Binding the strand edge of PqqD with a minibinder

The surface covered by this binder has an exposed strand edge, a sheet face beside it, and a largely hydrophobic groove lined by helices. It belongs to coenzyme PQQ synthesis protein D (PqqD) from Cyanophyceae.

The target sequence is: MISDNSLIVAKKEQVSSALAGEAVILNLESGVYYGLNPVGASIWNLIQKSTSVREIRDAILEEYNVDFDQCDRDVKALLEQLQDQGMIEVQHETAA

The starting binder, 79 residues long, is: SLSEAERKAIKKAFHYLVRGLGIEEEHRDELMFMVRYTDEELLEELEDFAEYLKEQGAPEEIYNAVMTAIEILRKYLAQ

Binder residues F33, V35 and Y37 pair their backbones with target N37, G35 and Y33. The binder's L31, M32 and M34 lie in the groove, and its first helix covers the sheet. All structures and changes in binding described here are computed, not measured. Each mutant is made from, and compared with, the best design so far, called the template. Substitutions always refer to the binder.

We begin with H15->M, R19->Y and V35->A. H15 grazes target A20, A23 and I25, R19 forms a salt bridge with target E22, and V35 pairs with target G35. This mutant is predicted to engage the target far less strongly than the template does. No reliable complex emerges. Losing the salt bridge may contribute, but the substitutions cannot be judged separately.

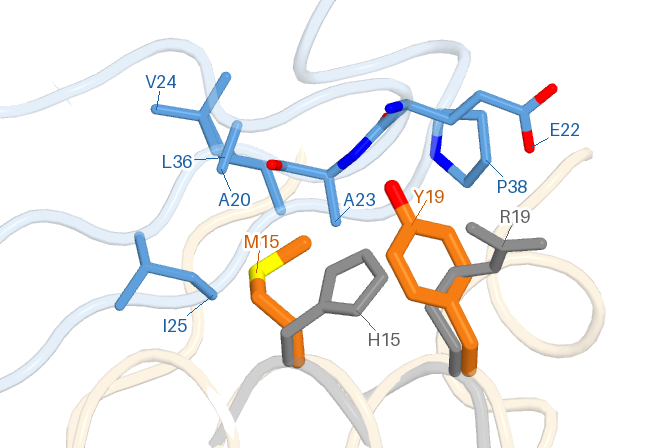
R19->Y and H15->M near target A20, E22 and P38, with old side chains gray, new ones orange and target residues blue. Here and below, any dashes link polar atoms that lie close in one sampled model; the text goes by what most predictions agree on, which may be fewer bonds.

D29->E lengthens an acidic loop residue that only brushes target Q70. Computed against the template, the outcome is strongly positive for binding, and E29 is carried forward. The glutamate makes no lasting contact itself, but binder H15 gains a hydrogen bond to target S17 and packing with A18 and A23. The effect may be indirect, as the local contacts do not explain it.

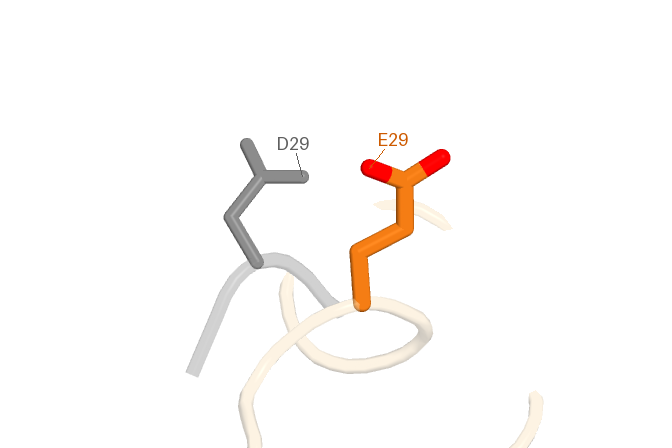
D29->E, with no target residue near enough to be drawn.

F33->A, V35->H and Y37->F alter the residues that pair with target N37, G35 and Y33. Predicted binding strength seems far lower than for the template, and the binder finds no definite position. Backbone pairing probably depends on side chains that hold the strand in shape.

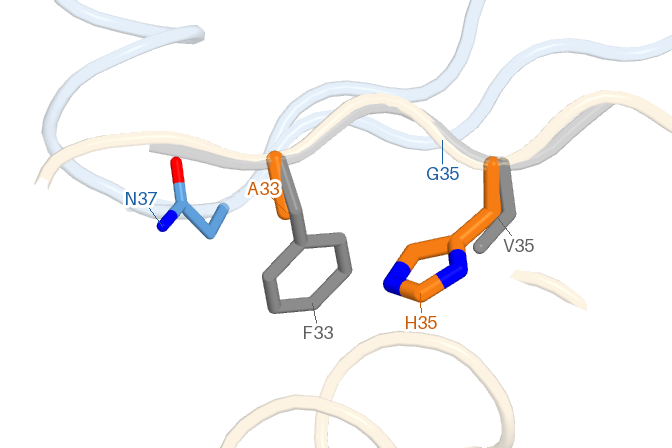
F33->A and V35->H beside target G35 and N37.

The next mutant combines E30->F, F33->Y and D39->L. F33 hydrogen-bonds through its backbone to target N37, which E30 grazes, while D39 lightly touches target G31 and Y33. Against the target, the modelled mutant performs far worse than the template. Its placement is uncertain, so contacts offer no explanation.

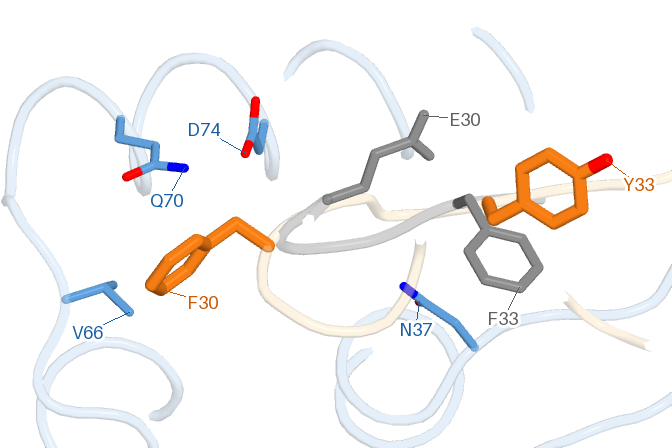
F33->Y and E30->F with target N37, V66, Q70 and D74.

Now take F14->H, E24->F and M32->A. F14 rests on target V24, Y33, Y34 and G35, E24 has no regular partner, and M32 sits among target V39, I43, D74, V75 and L78. Next to the template, this mutant is predicted to bind better, and all three substitutions are kept. H14 retains only target V24, and A32 only V39 and L78, but F24 now lies against target E22, G35, L36 and N37. The added aromatic packing plausibly outweighs the losses, although this mutant alone cannot assign credit.

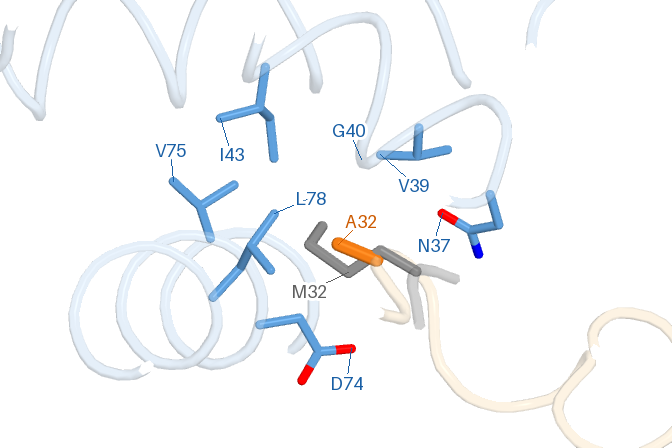
M32->A among target V39, I43, D74, V75 and L78.

F24->V replaces that ring, which covers target E22 and G35 through N37, with a short branched side chain. The mutant is expected to engage the target far less strongly than the template. V24 makes no persistent contact, and binder R7 and M34 lose target L28 and L78, respectively. This isolates position 24 and suggests that it needs reach as well as hydrophobicity.

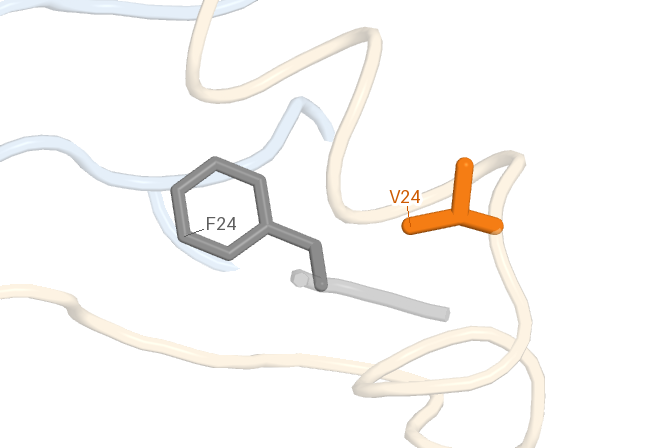
F24->V, drawn without target residues.

Consider H15->W, L31->Y and Y37->T. H15 now touches target L19 and hydrogen-bonds to E22, L31 nestles among target V39, V66, C71 and D74, and Y37 pairs with target Y33. Relative to the template, the computed outcome is strongly negative for binding. No dependable arrangement results. Tyrosine may crowd the leucine's pocket, though either other change could be responsible.

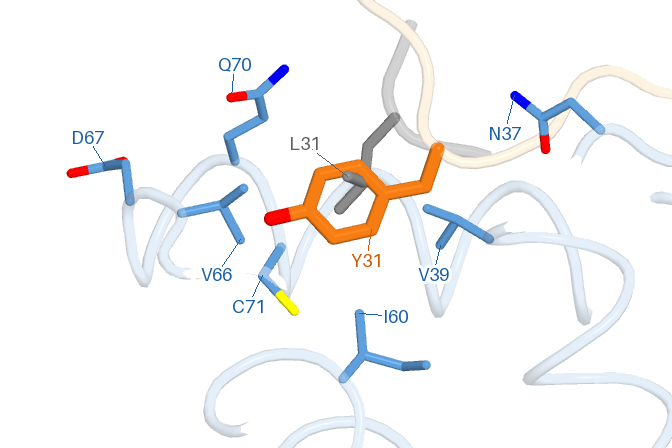
L31->Y with target N37, V39, V66 and C71.

F24->W enlarges the ring lying on target E22, G35, L36 and N37. Modelled binding strength seems far lower than for the template. W24 keeps those neighbours and adds a hydrogen bond to E22, but binder R7 loses packing with target L28, and binder K11 with S17 and Y33. The larger ring may nudge the first helix out of place.

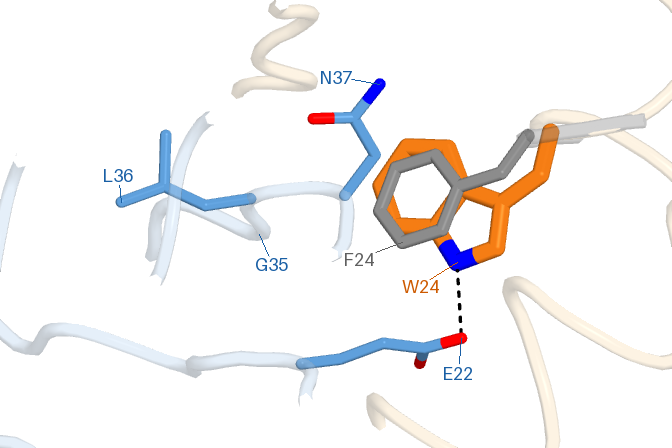
F24->W against target E22, G35, L36 and N37.

K11->L, H15->L and M34->A come together. K11 and H15 hydrogen-bond to target S17 and E22, respectively, and M34 fills the space among target Y34, L36, L78, Q81 and L82. Against the target, this mutant is predicted to perform far worse than the template. Both leucines spread over the sheet without those hydrogen bonds, while A34 hardly reaches the groove. The extra packing apparently cannot repay these losses.

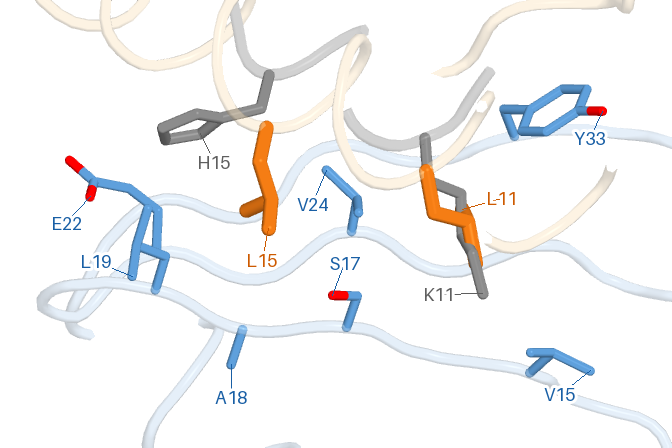
K11->L and H15->L over target S17, L19, E22, V24 and Y33.

L42->A trims a leucine in the third helix that leans on target Y33. Next to the template, the mutant is expected to bind far worse. This change alone leaves no well-defined complex, suggesting that the leucine supports the interface, the binder's own fold, or both.

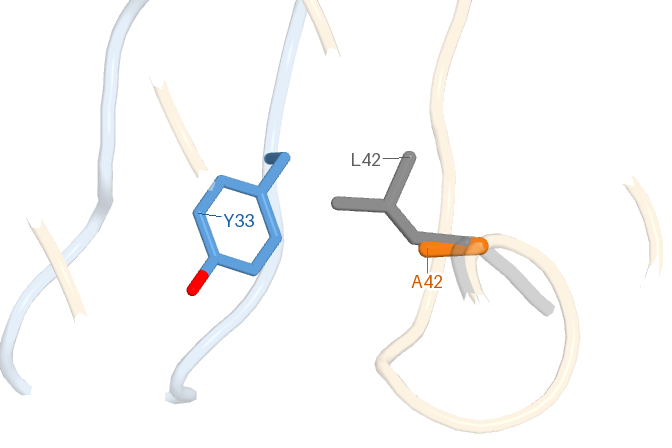
L42->A beside target Y33.

Another mutant carries F24->Y, M34->A and T38->D. F24 covers target G35 and its neighbours, M34 occupies the groove at target L78, and T38 skims target V32. The computed result against the template is strongly negative for binding. The binder cannot be placed with confidence, and emptying the methionine's pocket is one plausible cause.

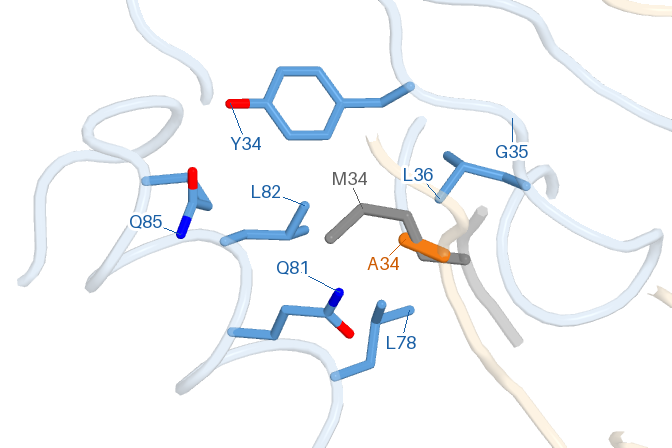
M34->A with target Y34, L36, L78, Q81 and L82.

K11->A, H15->L and A32->M change the hydrogen-bond partners of target S17 and E22, and the alanine touching target V39 and L78. Predicted binding strength appears far below the template's. A11 scarcely meets the sheet, L15 packs across it, and the binder shifts. M32 lands in the pocket that M34 fills in the template, and binder L31 loses its hydrogen bond to target N37. Restoring an earlier residue need not restore its earlier contacts.

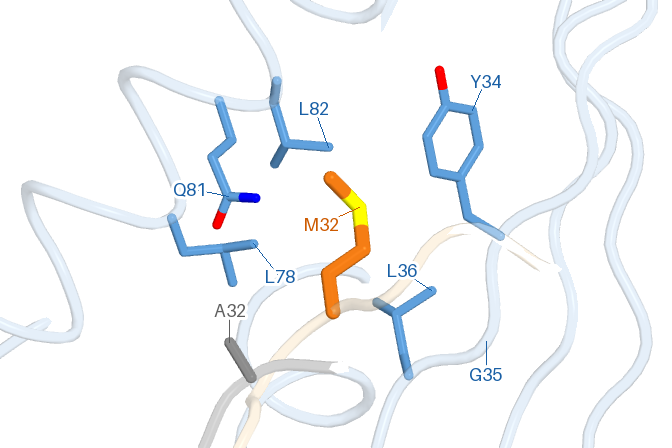
A32->M with target Y34, L36, L78, Q81 and L82.

H14->I, F24->Y and M34->A affect contacts with target V24, the strand edge and the groove, respectively. Against the target, the modelled mutant fares far worse than the template, with no settled placement. The Y24 and A34 pair again falls under suspicion, although neither is tested alone.

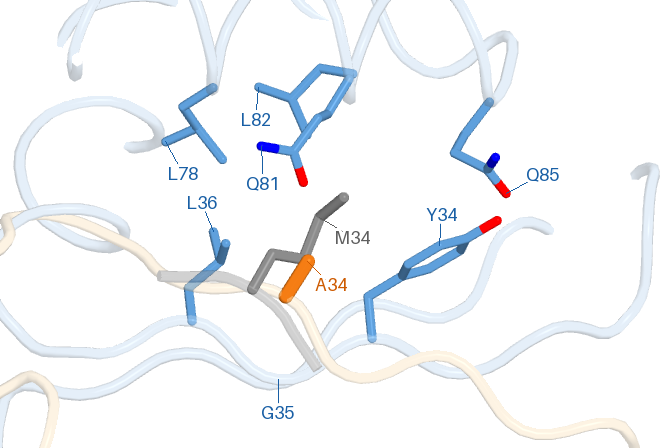
M34->A near target Y34, L36, L78 and L82.

E30->R, L31->K and L42->E each change charge. E30 brushes target N37 and D74, L31 sits by target V39 and V66, and L42 meets target Y33. Compared with the template, the mutant is predicted to bind far worse. No convincing complex forms, perhaps because charged groups are costly to bury where leucines sat.

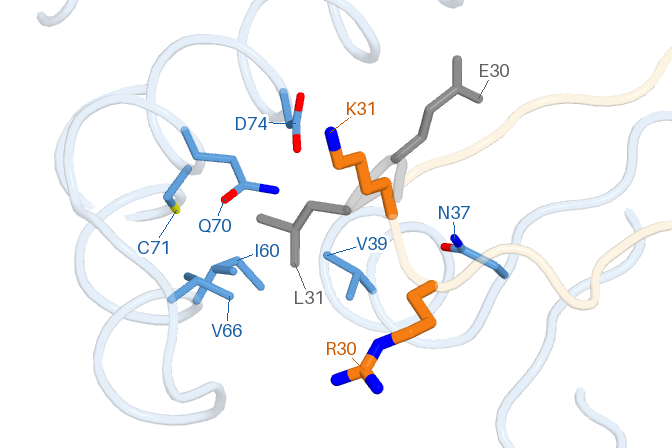
L31->K and E30->R near target N37, V39, V66 and D74.

H14->M, H15->K and M34->W replace residues touching target V24, target L19 and E22, and the groove, respectively. The modelled mutant engages the target far less strongly than the template. M14 reaches target Y33 and Y34, but K15 lacks the hydrogen bond to E22. W34 hydrogen-bonds to target Q81 while losing L36 and L82, so a rigid ring may fit this pocket less well than flexible methionine.

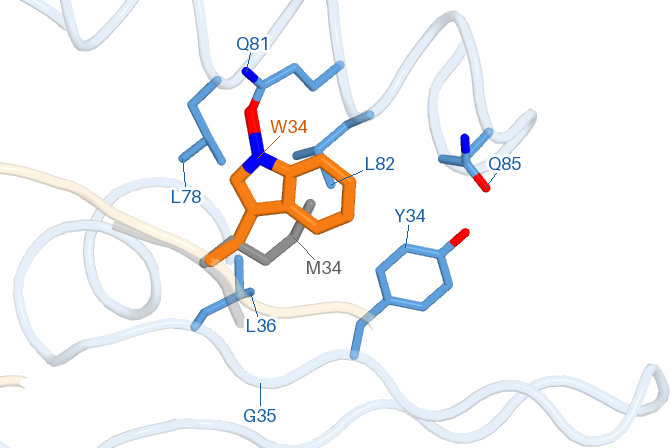
M34->W among target Y34, L36, L78, Q81 and L82.

In the mutant with F24->E, V35->A and T38->M, the first two original residues rest on target G35, and the third grazes target V32. Computed against the template, the outcome is strongly negative for binding. The bound arrangement is unresolved. Glutamate may be repelled by target E22, and G35 probably loses cover.

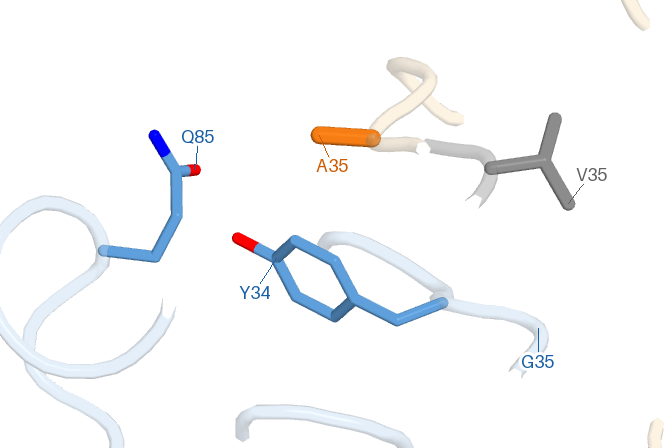
V35->A beside target Y34, G35 and Q85.

R7->P changes a first-helix residue lying on target L26 and L28. Expected binding strength is far lower than for the template. P7 keeps only L26. Proline has less reach and lacks the amide hydrogen used in helical bonding, so it may also distort the helix.

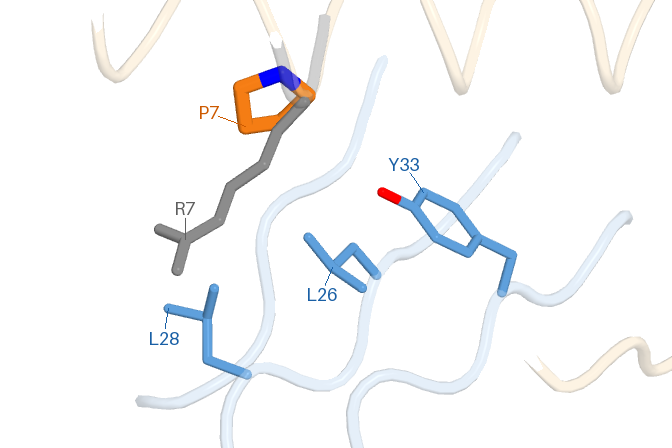
R7->P with target L26, L28 and Y33.

L2->F, L31->F and L42->F exchange leucines for rings. L2 skims target Y33, L42 rests against it, and L31 occupies the pocket at target V39 and V66. Against the target, this mutant is predicted to perform far worse than the template. It has no trustworthy placement, and crowding at position 31 or 42 is a possible reason.

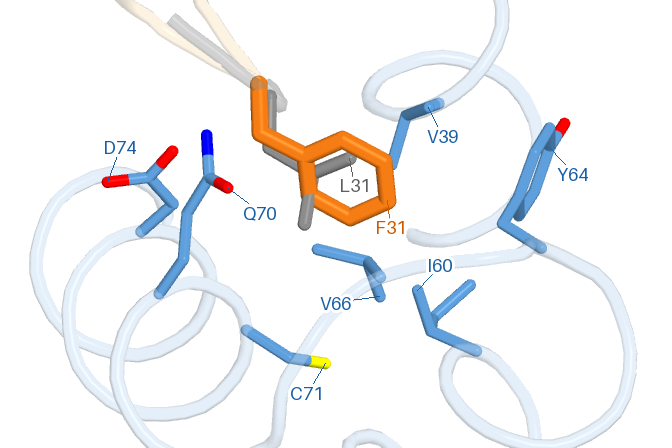
L31->F among target V39, V66, C71 and D74.

The best design overall carries F14->H, E24->F, D29->E and M32->A, and is predicted to bind far better than the start.

Its sequence is: SLSEAERKAIKKAHHYLVRGLGIFEEHREELAFMVRYTDEELLEELEDFAEYLKEQGAPEEIYNAVMTAIEILRKYLAQ

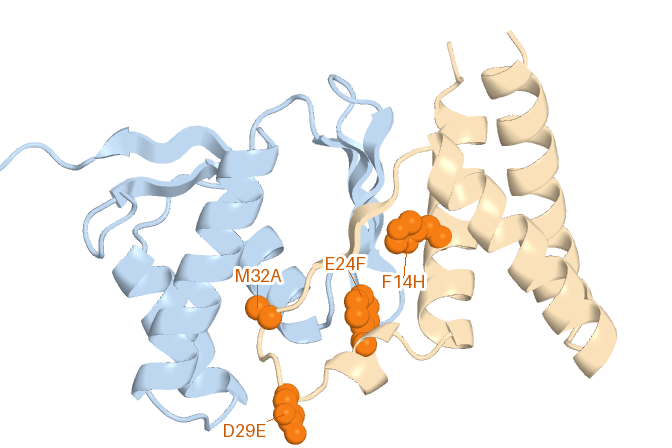
The whole final complex, with the target pale blue, the binder pale orange and side chains that differ from the start as orange spheres.

The predictions favor a binder that pairs with the target's strand edge through F33, V35 and Y37, and fills the groove with flexible nonpolar side chains, leucine at 31 and methionine at 34. Alanine suffices at 32 in the company of H14 and F24. Position 24 favors phenylalanine over both valine and tryptophan, position 42 favors leucine against target Y33, and position 29 favors glutamate over aspartate for reasons that remain unclear. On the first helix, the favored design keeps R7 against target L26 and L28, and offers polar partners: K11 for target S17, and H15 and R19 for target E22.

The predictions argue against proline at 7 and alanine at 42. On the less direct evidence of combined substitutions, they also discourage rings or charge at 31, shrinking or enlarging 34, and replacing the side chains along the paired strand.